Redesigning a minibinder against a DUF4258 domain-containing protein

The surface that the binder covers on this target, a DUF4258 domain-containing protein from unclassified Candidatus Bathyarchaeota, consists of strands rich in aromatic side chains, together with nearby loops and charged helical residues.

Target sequence: MKPVFYSKTARGHIVFYGFPIEVLEDSIGTEKWIKIKENTYKIEFLRGGAVFTVKFAEYPDYIFVISLHKTTSKKKIKELRRRLMEGRGENCG

Starting minibinder, 89 residues: QRIFFDLDSPVERRLIALYARAVVVVRENRSGGFGRSARNLRAALKEIRRAKREVKELVKGEDREVGKQVIKAIDEFIKAFENALRELQ

Co-folded model of the target and the binder:
């Protein structure tokens, strides 16, 4: 995976949530990238009873993490769990 | 050890690009072990040193903490590769 660098804004979010950077980087490498615009993506994943969203930009030689957001919305958690289970079943061939 | 950058700063955007080149070179040579070949280690070291020179020129005359952090990180890469070369020879 390309090297990952962080904005100062993302630093604040990581410190605020106490989020392990190693887990964040592993998640970028394993989760499906959802395109937001030209070179900007997000990933969404479950951890510790919450949905985390990482927004990042991809460049030729590196990835730049813009922000990290946490939500404990039960609707969002249920929706993401359903999406992950459907993706597993649909891709078993 | 993490270095945090201001995306709205043109200087810091250039710093990221230069630092990324060095990090990629280091990762490509560490994942295969330092004992692959002296030729590859010398080529990697040349690229890492070039990135350091460009970083120093970019931040010349500035008291920017992130520039100091990048230079220090690159110097650590250089020392590691110099040690690996010494062990091969």
């Amino acid at each position: 995976m390309k090297p990952v660098f962080y904005s100062k804004t993302a630093r604040g979010h990581i410190v605020f949530y106490g989020f392990p950077i190693e887990v964040l980087e592993d998640s970028i490498g394993t989760e499906k990238w959802i395109k937001i615009k030209e070179n900007t993506y997000k990933i969404e994943f479950l951890r510790g009873g919450a949905v985390f969203t990482v927004k990042f930009a991809e460049y030729p030689d590196y990835i730049f993490v813009i922000s990290l957001h946490k939500t404990t919305s039960k609707k969002k958690i249920k929706e993401l769990r359903r999406r992950l289970m459907e993706g597993r079943g649909e891709n078993c061939g | 050890q993490r270095i945090f950058f201001d995306l709205d700063s043109p200087v810091e955007r250039r710093l990221i690009a230069l630092y990324a080149r060095a990090v990629v070179v280091v990762r490509e040579n560490r994942s295969g072990g330092f004992g692959r070949s002296a030729r590859n280690l010398r080529a990697a070291l040349k690229e890492i040193r070039r990135a350091k020179r460009e970083v120093k020129e970019l931040v010349k005359g500035e008291d920017r903490e992130v520039g100091k952090q990048v230079i220090k990180a690159i110097d650590e890469f250089i020392k590691a590769f110099e040690n690996a070369l010494r062990e091969l020879q």

All structures and changes in binding described here come from computation, not measurement. Each step makes substitutions in the working design, the best so far, and is compared with it.

Step 1. The combination p.Arg2Lys + p.Leu7Gln + p.Val23Asp is expected to weaken the complex. It makes two hydrophobic binder positions polar, but neither the start nor the variant can be placed reliably on the target, so contacts offer no explanation. The start remains the working design.

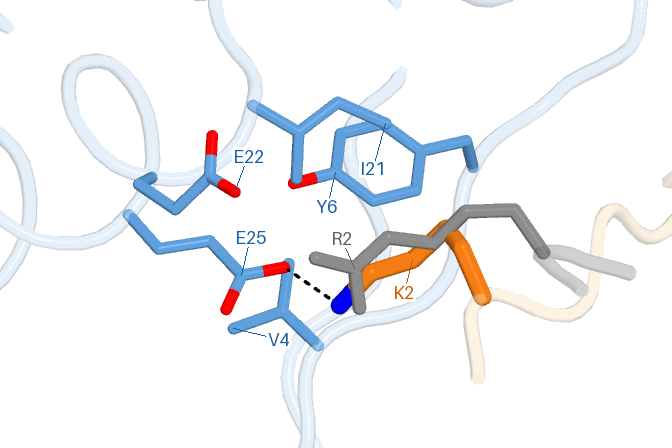
The p.Arg2Lys site, with the old side chain gray, the new one orange and target residues, including Tyr6, Ile21 and Glu25, blue. Only one of the repeated predictions is pictured each time, with dashes for its possible hydrogen bonds; some don't hold up in repeat predictions, and the text doesn't count them.

Step 2. With p.Ala20Lys, the binder is predicted to bind more loosely. A long, charged side chain replaces a methyl group in helix 1. Again there is no dependable pose to interpret, and alanine stays.

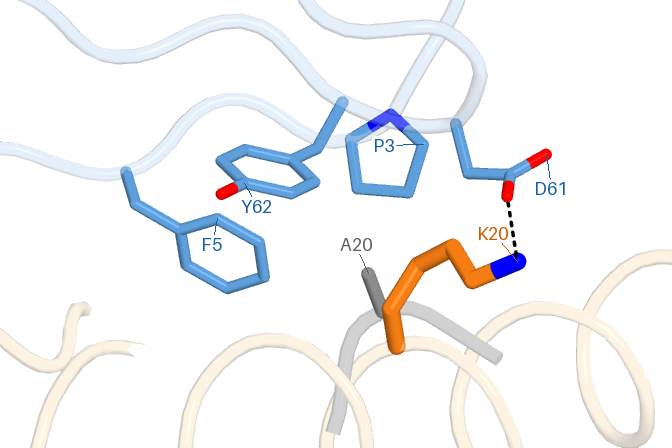
The p.Ala20Lys site with target Pro3, Phe5, Asp61 and Tyr62.

Step 3. Owing to p.Phe5Tyr + p.Ile16Gly + p.Arg21Lys, the modelled complex weakens. Glycine may destabilize the binder's first helix, but without a reliable pose the cause is unresolved. None is kept.

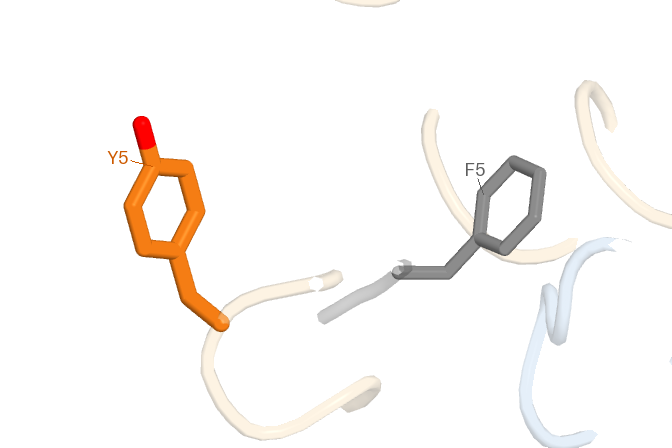
The p.Phe5Tyr site, with the old binder laid onto the new pose.

Step 4. With p.Leu7Ile + p.Ala17Pro + p.Leu88Ala installed, the design is predicted to be a far superior binder. A well-defined pose appears: binder Ile7, in a loop, rests against target Phe64, while Pro17 in helix 1 grazes target Tyr62. Ala88 in helix 3 makes no lasting contact. Isoleucine's branching may suit the aromatic surface, but the credit cannot be divided. All three enter the working design.

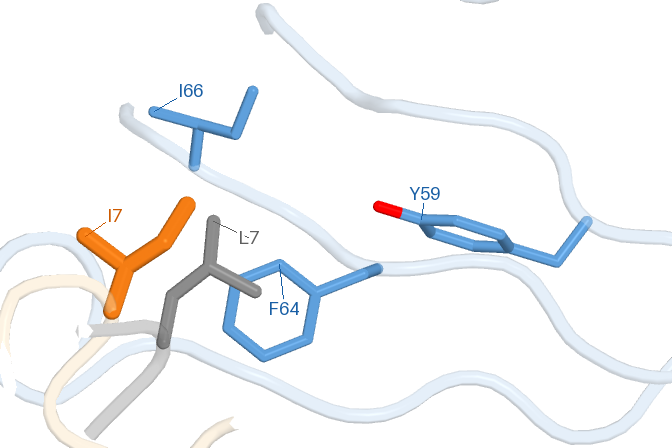
The p.Leu7Ile site with target Tyr59, Phe64 and Ile66.

Step 5. The binder with p.Ile16Val is predicted to outbind the working design. In helix 1, Ile16 lies against target Tyr62 and Phe64. Valine keeps both and adds target Phe5, which the binder's own Phe5 stops touching. The smaller hydrophobic group may let the helix settle better onto these rings. Val16 is carried forward.

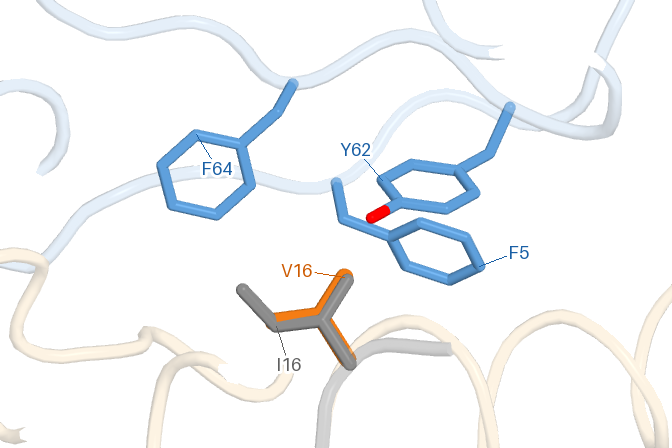
The p.Ile16Val site with target Phe5, Tyr62 and Phe64.

Step 6. Against this target, p.Ala20Glu + p.Val23Ala + p.Arg27Phe is computed to be highly unfavorable. Along helix 1, binder Ala20 meets target Phe5 and Tyr62, binder Val23 meets target Pro3 and Phe5, and binder Arg27 meets target Pro3. The variant has no reliable pose and is dropped. Pressing a carboxylate against aromatic rings is one plausible cause, and lost valine packing another.

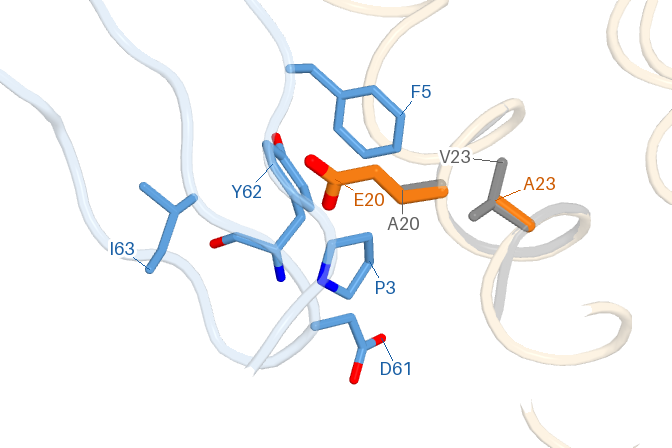
The p.Ala20Glu + p.Val23Ala sites, overlaid on the earlier pose, with target Pro3, Phe5 and Tyr62.

Step 7. The substitution p.Glu28Arg is expected to leave the complex about unchanged. Neither side chain at this helix 1 position holds a steady contact with the target, which probably explains why reversing the charge matters little. Glu28 stays.

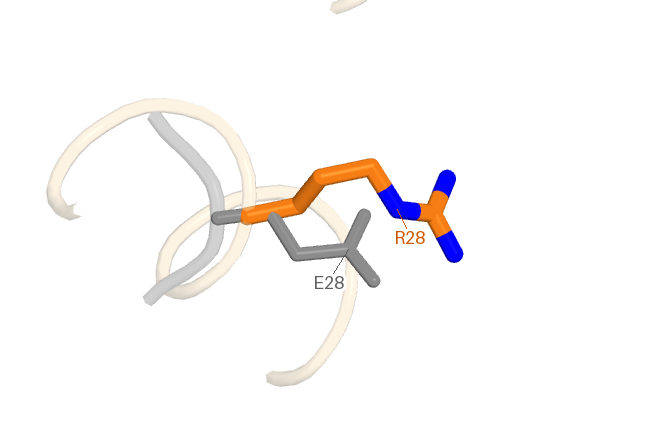
The p.Glu28Arg site, with no target residue close enough to draw.

Step 8. With p.Arg27Trp, the binder is predicted to hold the target more loosely. Binder Arg27 touches target Pro3, whereas tryptophan spreads over target Met1, Lys2 and Pro3. The contacts alone do not explain the decline, a reminder that covering more surface need not help. Arginine is retained.

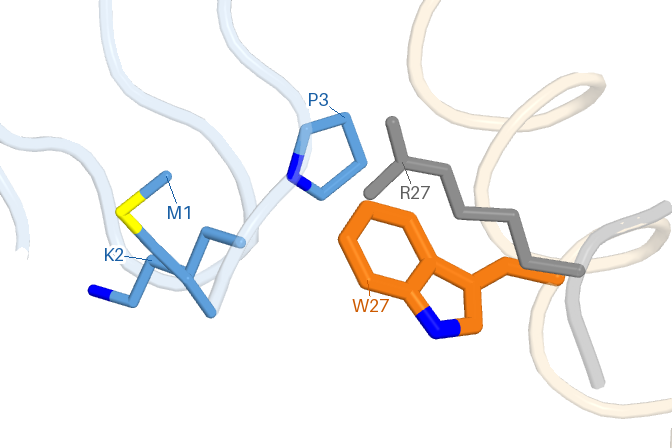
The p.Arg27Trp site with target Met1, Lys2 and Pro3.

Step 9. Owing to p.Arg2Lys + p.Phe5Gly + p.Val66Leu, the modelled complex weakens greatly. Beforehand, binder Arg2 lies against target Tyr6 and Ile21 and forms a salt bridge with target Glu25. Binder Phe5 makes backbone-to-backbone hydrogen bonds with target Tyr6 and Lys8 and touches target Phe64, while binder Val66 brushes target Lys8. Afterward no dependable pose remains, perhaps because glycine removes a ring and loosens the hydrogen-bonded loop. The set is discarded.

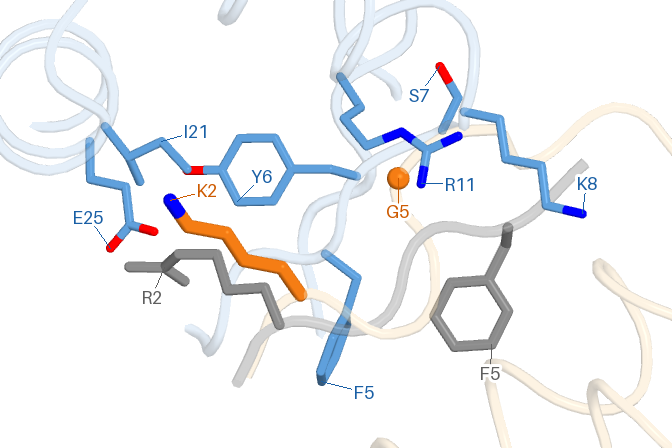
The p.Arg2Lys + p.Phe5Gly sites, overlaid on the earlier pose, with target Tyr6, Lys8, Ile21 and Glu25.

Step 10. With p.Arg2Phe + p.Ala20Glu + p.Val24Ile installed, the design is predicted to be a far inferior binder. Its pose becomes uncertain. Phenylalanine cannot reproduce binder Arg2's salt bridge, glutamate again brings charge to a small nonpolar site, and isoleucine enlarges binder Val24, which touches target Pro3. Any of these may contribute, and none is kept.

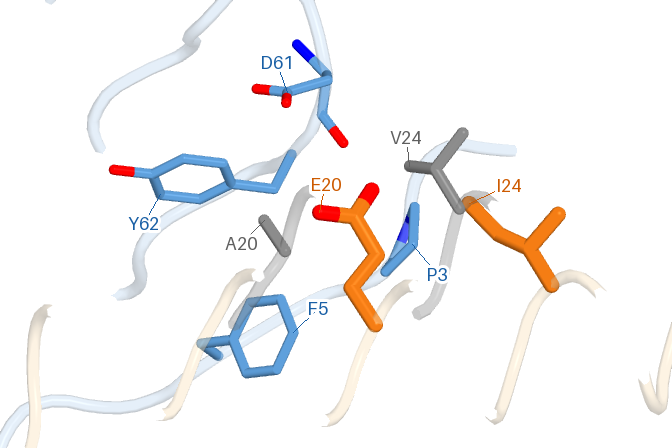
The p.Ala20Glu + p.Val24Ile sites with target Pro3, Phe5, Asp61 and Tyr62.

Step 11. The binder with p.Val24Arg is expected to underperform the working design. It trades valine's packing against target Pro3 for a salt bridge with target Asp61, and binder Arg27 gains a hydrogen bond to the backbone of target Met1. These polar contacts, which compete with water, apparently do not repay the lost packing. Val24 stays.

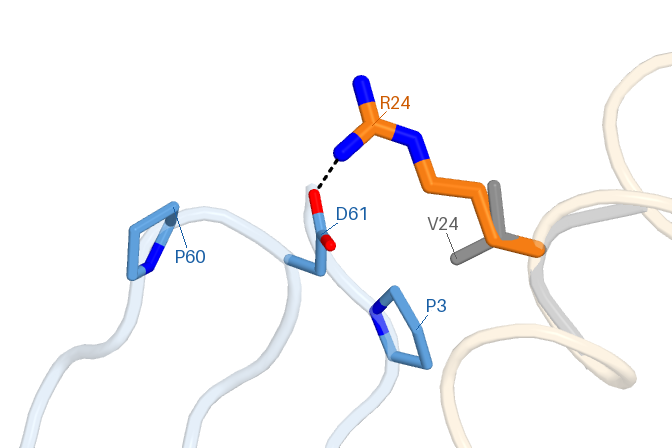
The p.Val24Arg site with target Pro3, Pro60 and Asp61.

Step 12. Against this target, p.Phe4His + p.Ile7Ser + p.Val23Tyr is computed to be strongly unfavorable. Binder Phe4 lies along target Tyr6, Ser7, Lys8 and Arg11, and binder Ile7 covers target Phe64 and Ile66. Both become more polar, while tyrosine may crowd target Pro3 and Phe5. The variant cannot be placed with confidence and is set aside.

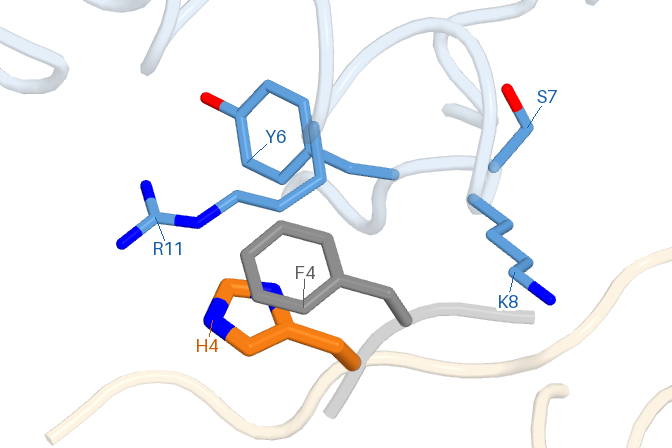
The p.Phe4His site with target Tyr6, Ser7, Lys8 and Arg11.

Step 13. The combination p.Arg2Lys + p.Ile3Asn + p.Val66Leu is expected to weaken the complex severely. The defined pose is lost, although binder Ile3 only grazes target Tyr6 and binder Val66 only grazes target Lys8. Lysine may be a poor stand-in for arginine despite its matching charge, but it is not tested alone. The working design stands.

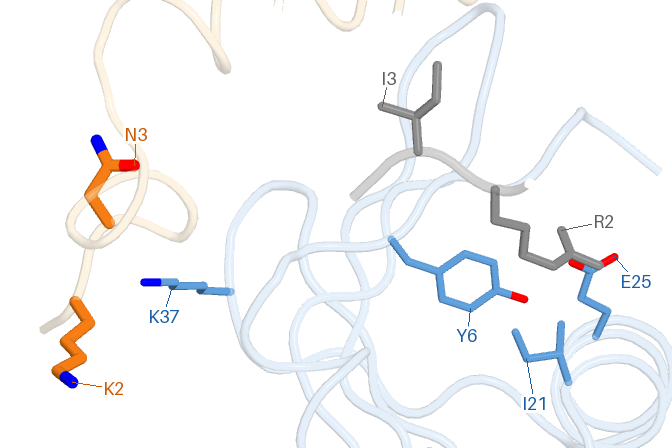
The p.Arg2Lys + p.Ile3Asn sites, overlaid on the earlier pose, with target Tyr6, Ile21 and Glu25.

Step 14. With p.Ile3Val + p.Phe4Asp + p.Ile7Met, the binder is predicted to bind far more loosely. Aspartate might seem suited to target Lys8 and Arg11, but it removes the ring that lies against them, and no reliable pose survives. The milder changes beside target Tyr6, Phe64 and Ile66 could also contribute. All are rejected.

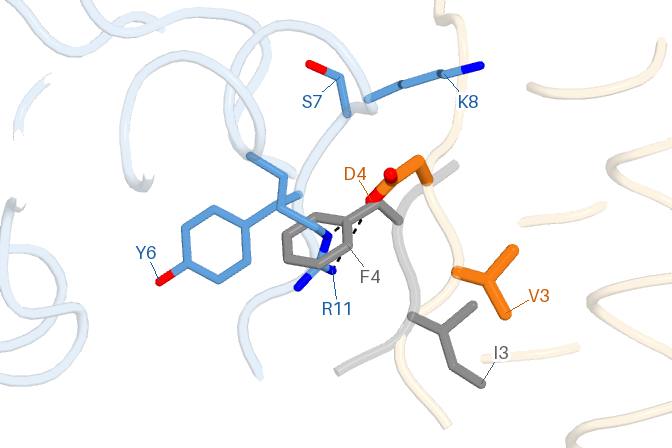
The p.Ile3Val + p.Phe4Asp sites with target Tyr6, Ser7, Lys8 and Arg11.

Step 15. After p.Phe4Tyr, the modelled complex stays about as strong as before. Tyrosine keeps the contacts with target Tyr6, Ser7, Lys8 and Arg11, suggesting that the shared ring is what matters. Elsewhere, binder Arg27 gains a hydrogen bond to the backbone of target Met1, and binder Val23 leaves target Pro3. Phe4 is retained.

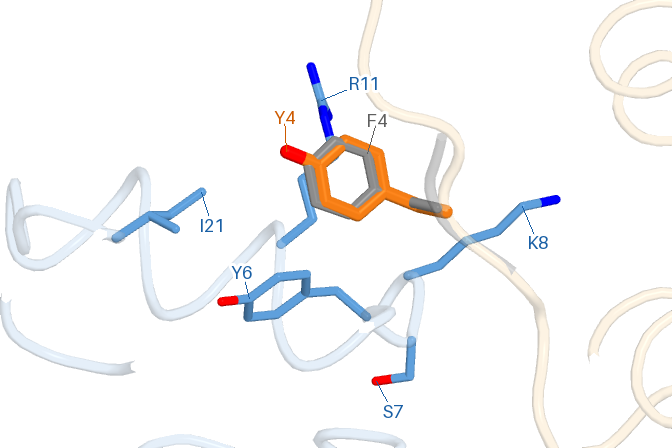
The p.Phe4Tyr site with target Tyr6, Ser7, Lys8 and Arg11.

Step 16. With p.Phe5Tyr + p.Asp6Glu + p.Pro17Asp installed, the design is expected to be a much poorer binder. In the working design, these positions touch target Phe64, Lys8 and Tyr62, respectively. The variant lacks a dependable pose and is dropped. Extra bulk may disturb the loop's backbone pairing, or aspartate may sit badly beside an aromatic ring.

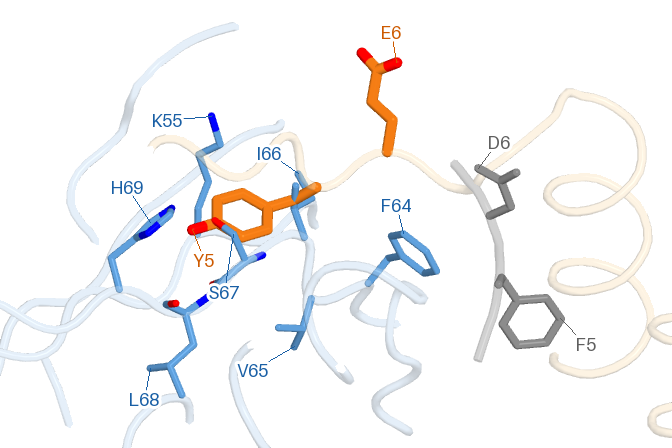
The p.Phe5Tyr + p.Asp6Glu sites, overlaid on the earlier pose, with target residues including Phe64 and Ile66.

Step 17. The binder with p.Glu47Arg + p.Val66Thr + p.Phe81Asn is predicted to outbind the working design. Where Val66 in helix 3 only brushes target Lys8, the similarly sized threonine forms a hydrogen bond with it. Binder positions 47, in helix 2, and 81, in helix 3, have no steady target contact before or after. The new bond is a plausible explanation, though indirect effects of the other substitutions cannot be excluded. All three are kept.

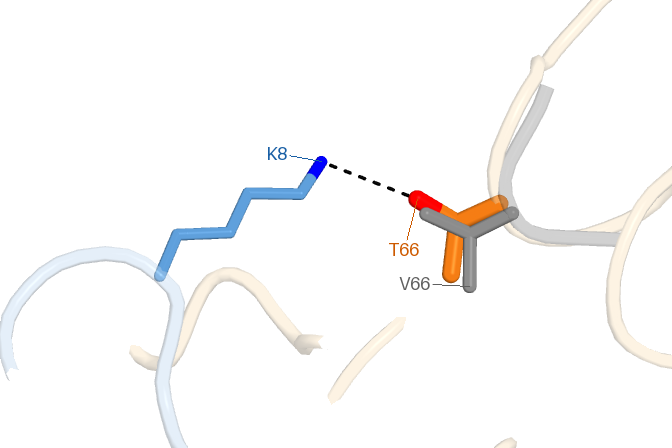
The p.Val66Thr site with target Lys8.

Step 18. Against this target, p.Ile3Met + p.Asp6Lys + p.Arg27Thr is computed to be very unfavorable. Binder Asp6 sits against target Lys8, where a lysine could be repelled. Threonine may also fall short of target Pro3, and methionine alters a position that skims target Tyr6. No trustworthy pose remains, and the set is discarded.

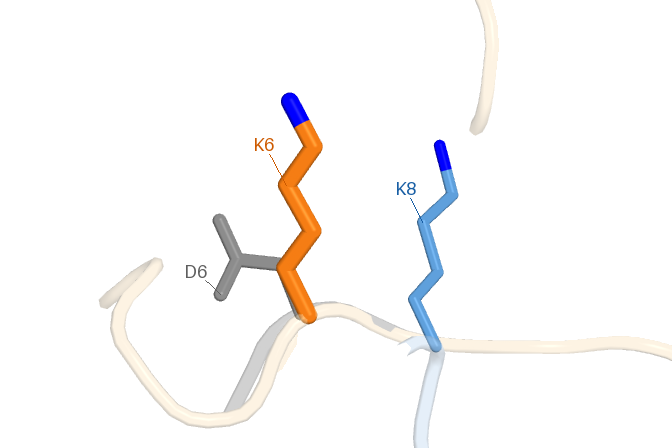
The p.Asp6Lys site with target Lys8.

The best design overall comes from step 17 and carries p.Leu7Ile + p.Ile16Val + p.Ala17Pro + p.Glu47Arg + p.Val66Thr + p.Phe81Asn + p.Leu88Ala. Its interface is confidently modelled, and it is predicted to bind far better than the start.

Final sequence: QRIFFDIDSPVERRLVPLYARAVVVVRENRSGGFGRSARNLRAALKRIRRAKREVKELVKGEDRETGKQVIKAIDEFIKANENALREAQ

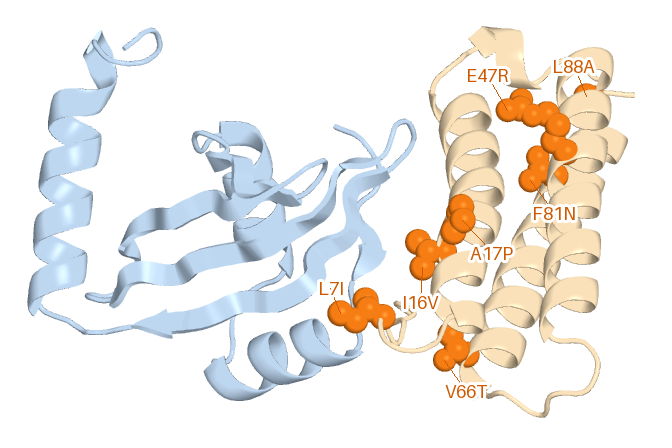
The final complex, with the target pale blue, the binder pale orange and side chains that differ from the start as orange spheres.

For this target, the predictions favor a binder whose N-terminal loop and first helix carry the interface. In the loop, they favor Arg2 to pair with target Glu25, phenylalanine or tyrosine at position 4, and hydrophobic Phe5 and Ile7 against target Phe64, with the backbone of position 5 bonded to target Tyr6 and Lys8. Around target Lys8 they favor acidic or hydrogen-bonding partners: binder Asp6 touches it, Glu12 forms a salt bridge and Thr66 a hydrogen bond.

Along helix 1, they favor compact nonpolar residues at positions 16, 20, 23 and 24, joined by Tyr19 and Arg27, over target Pro3, Phe5, Tyr62 and Phe64. They disfavor charge at binder position 20, arginine at 24 and tryptophan at 27. Less certainly, since these substitutions come only in groups, they also disfavor replacing binder Arg2, making the loop's hydrophobic residues small or polar, and placing a positive charge beside target Lys8.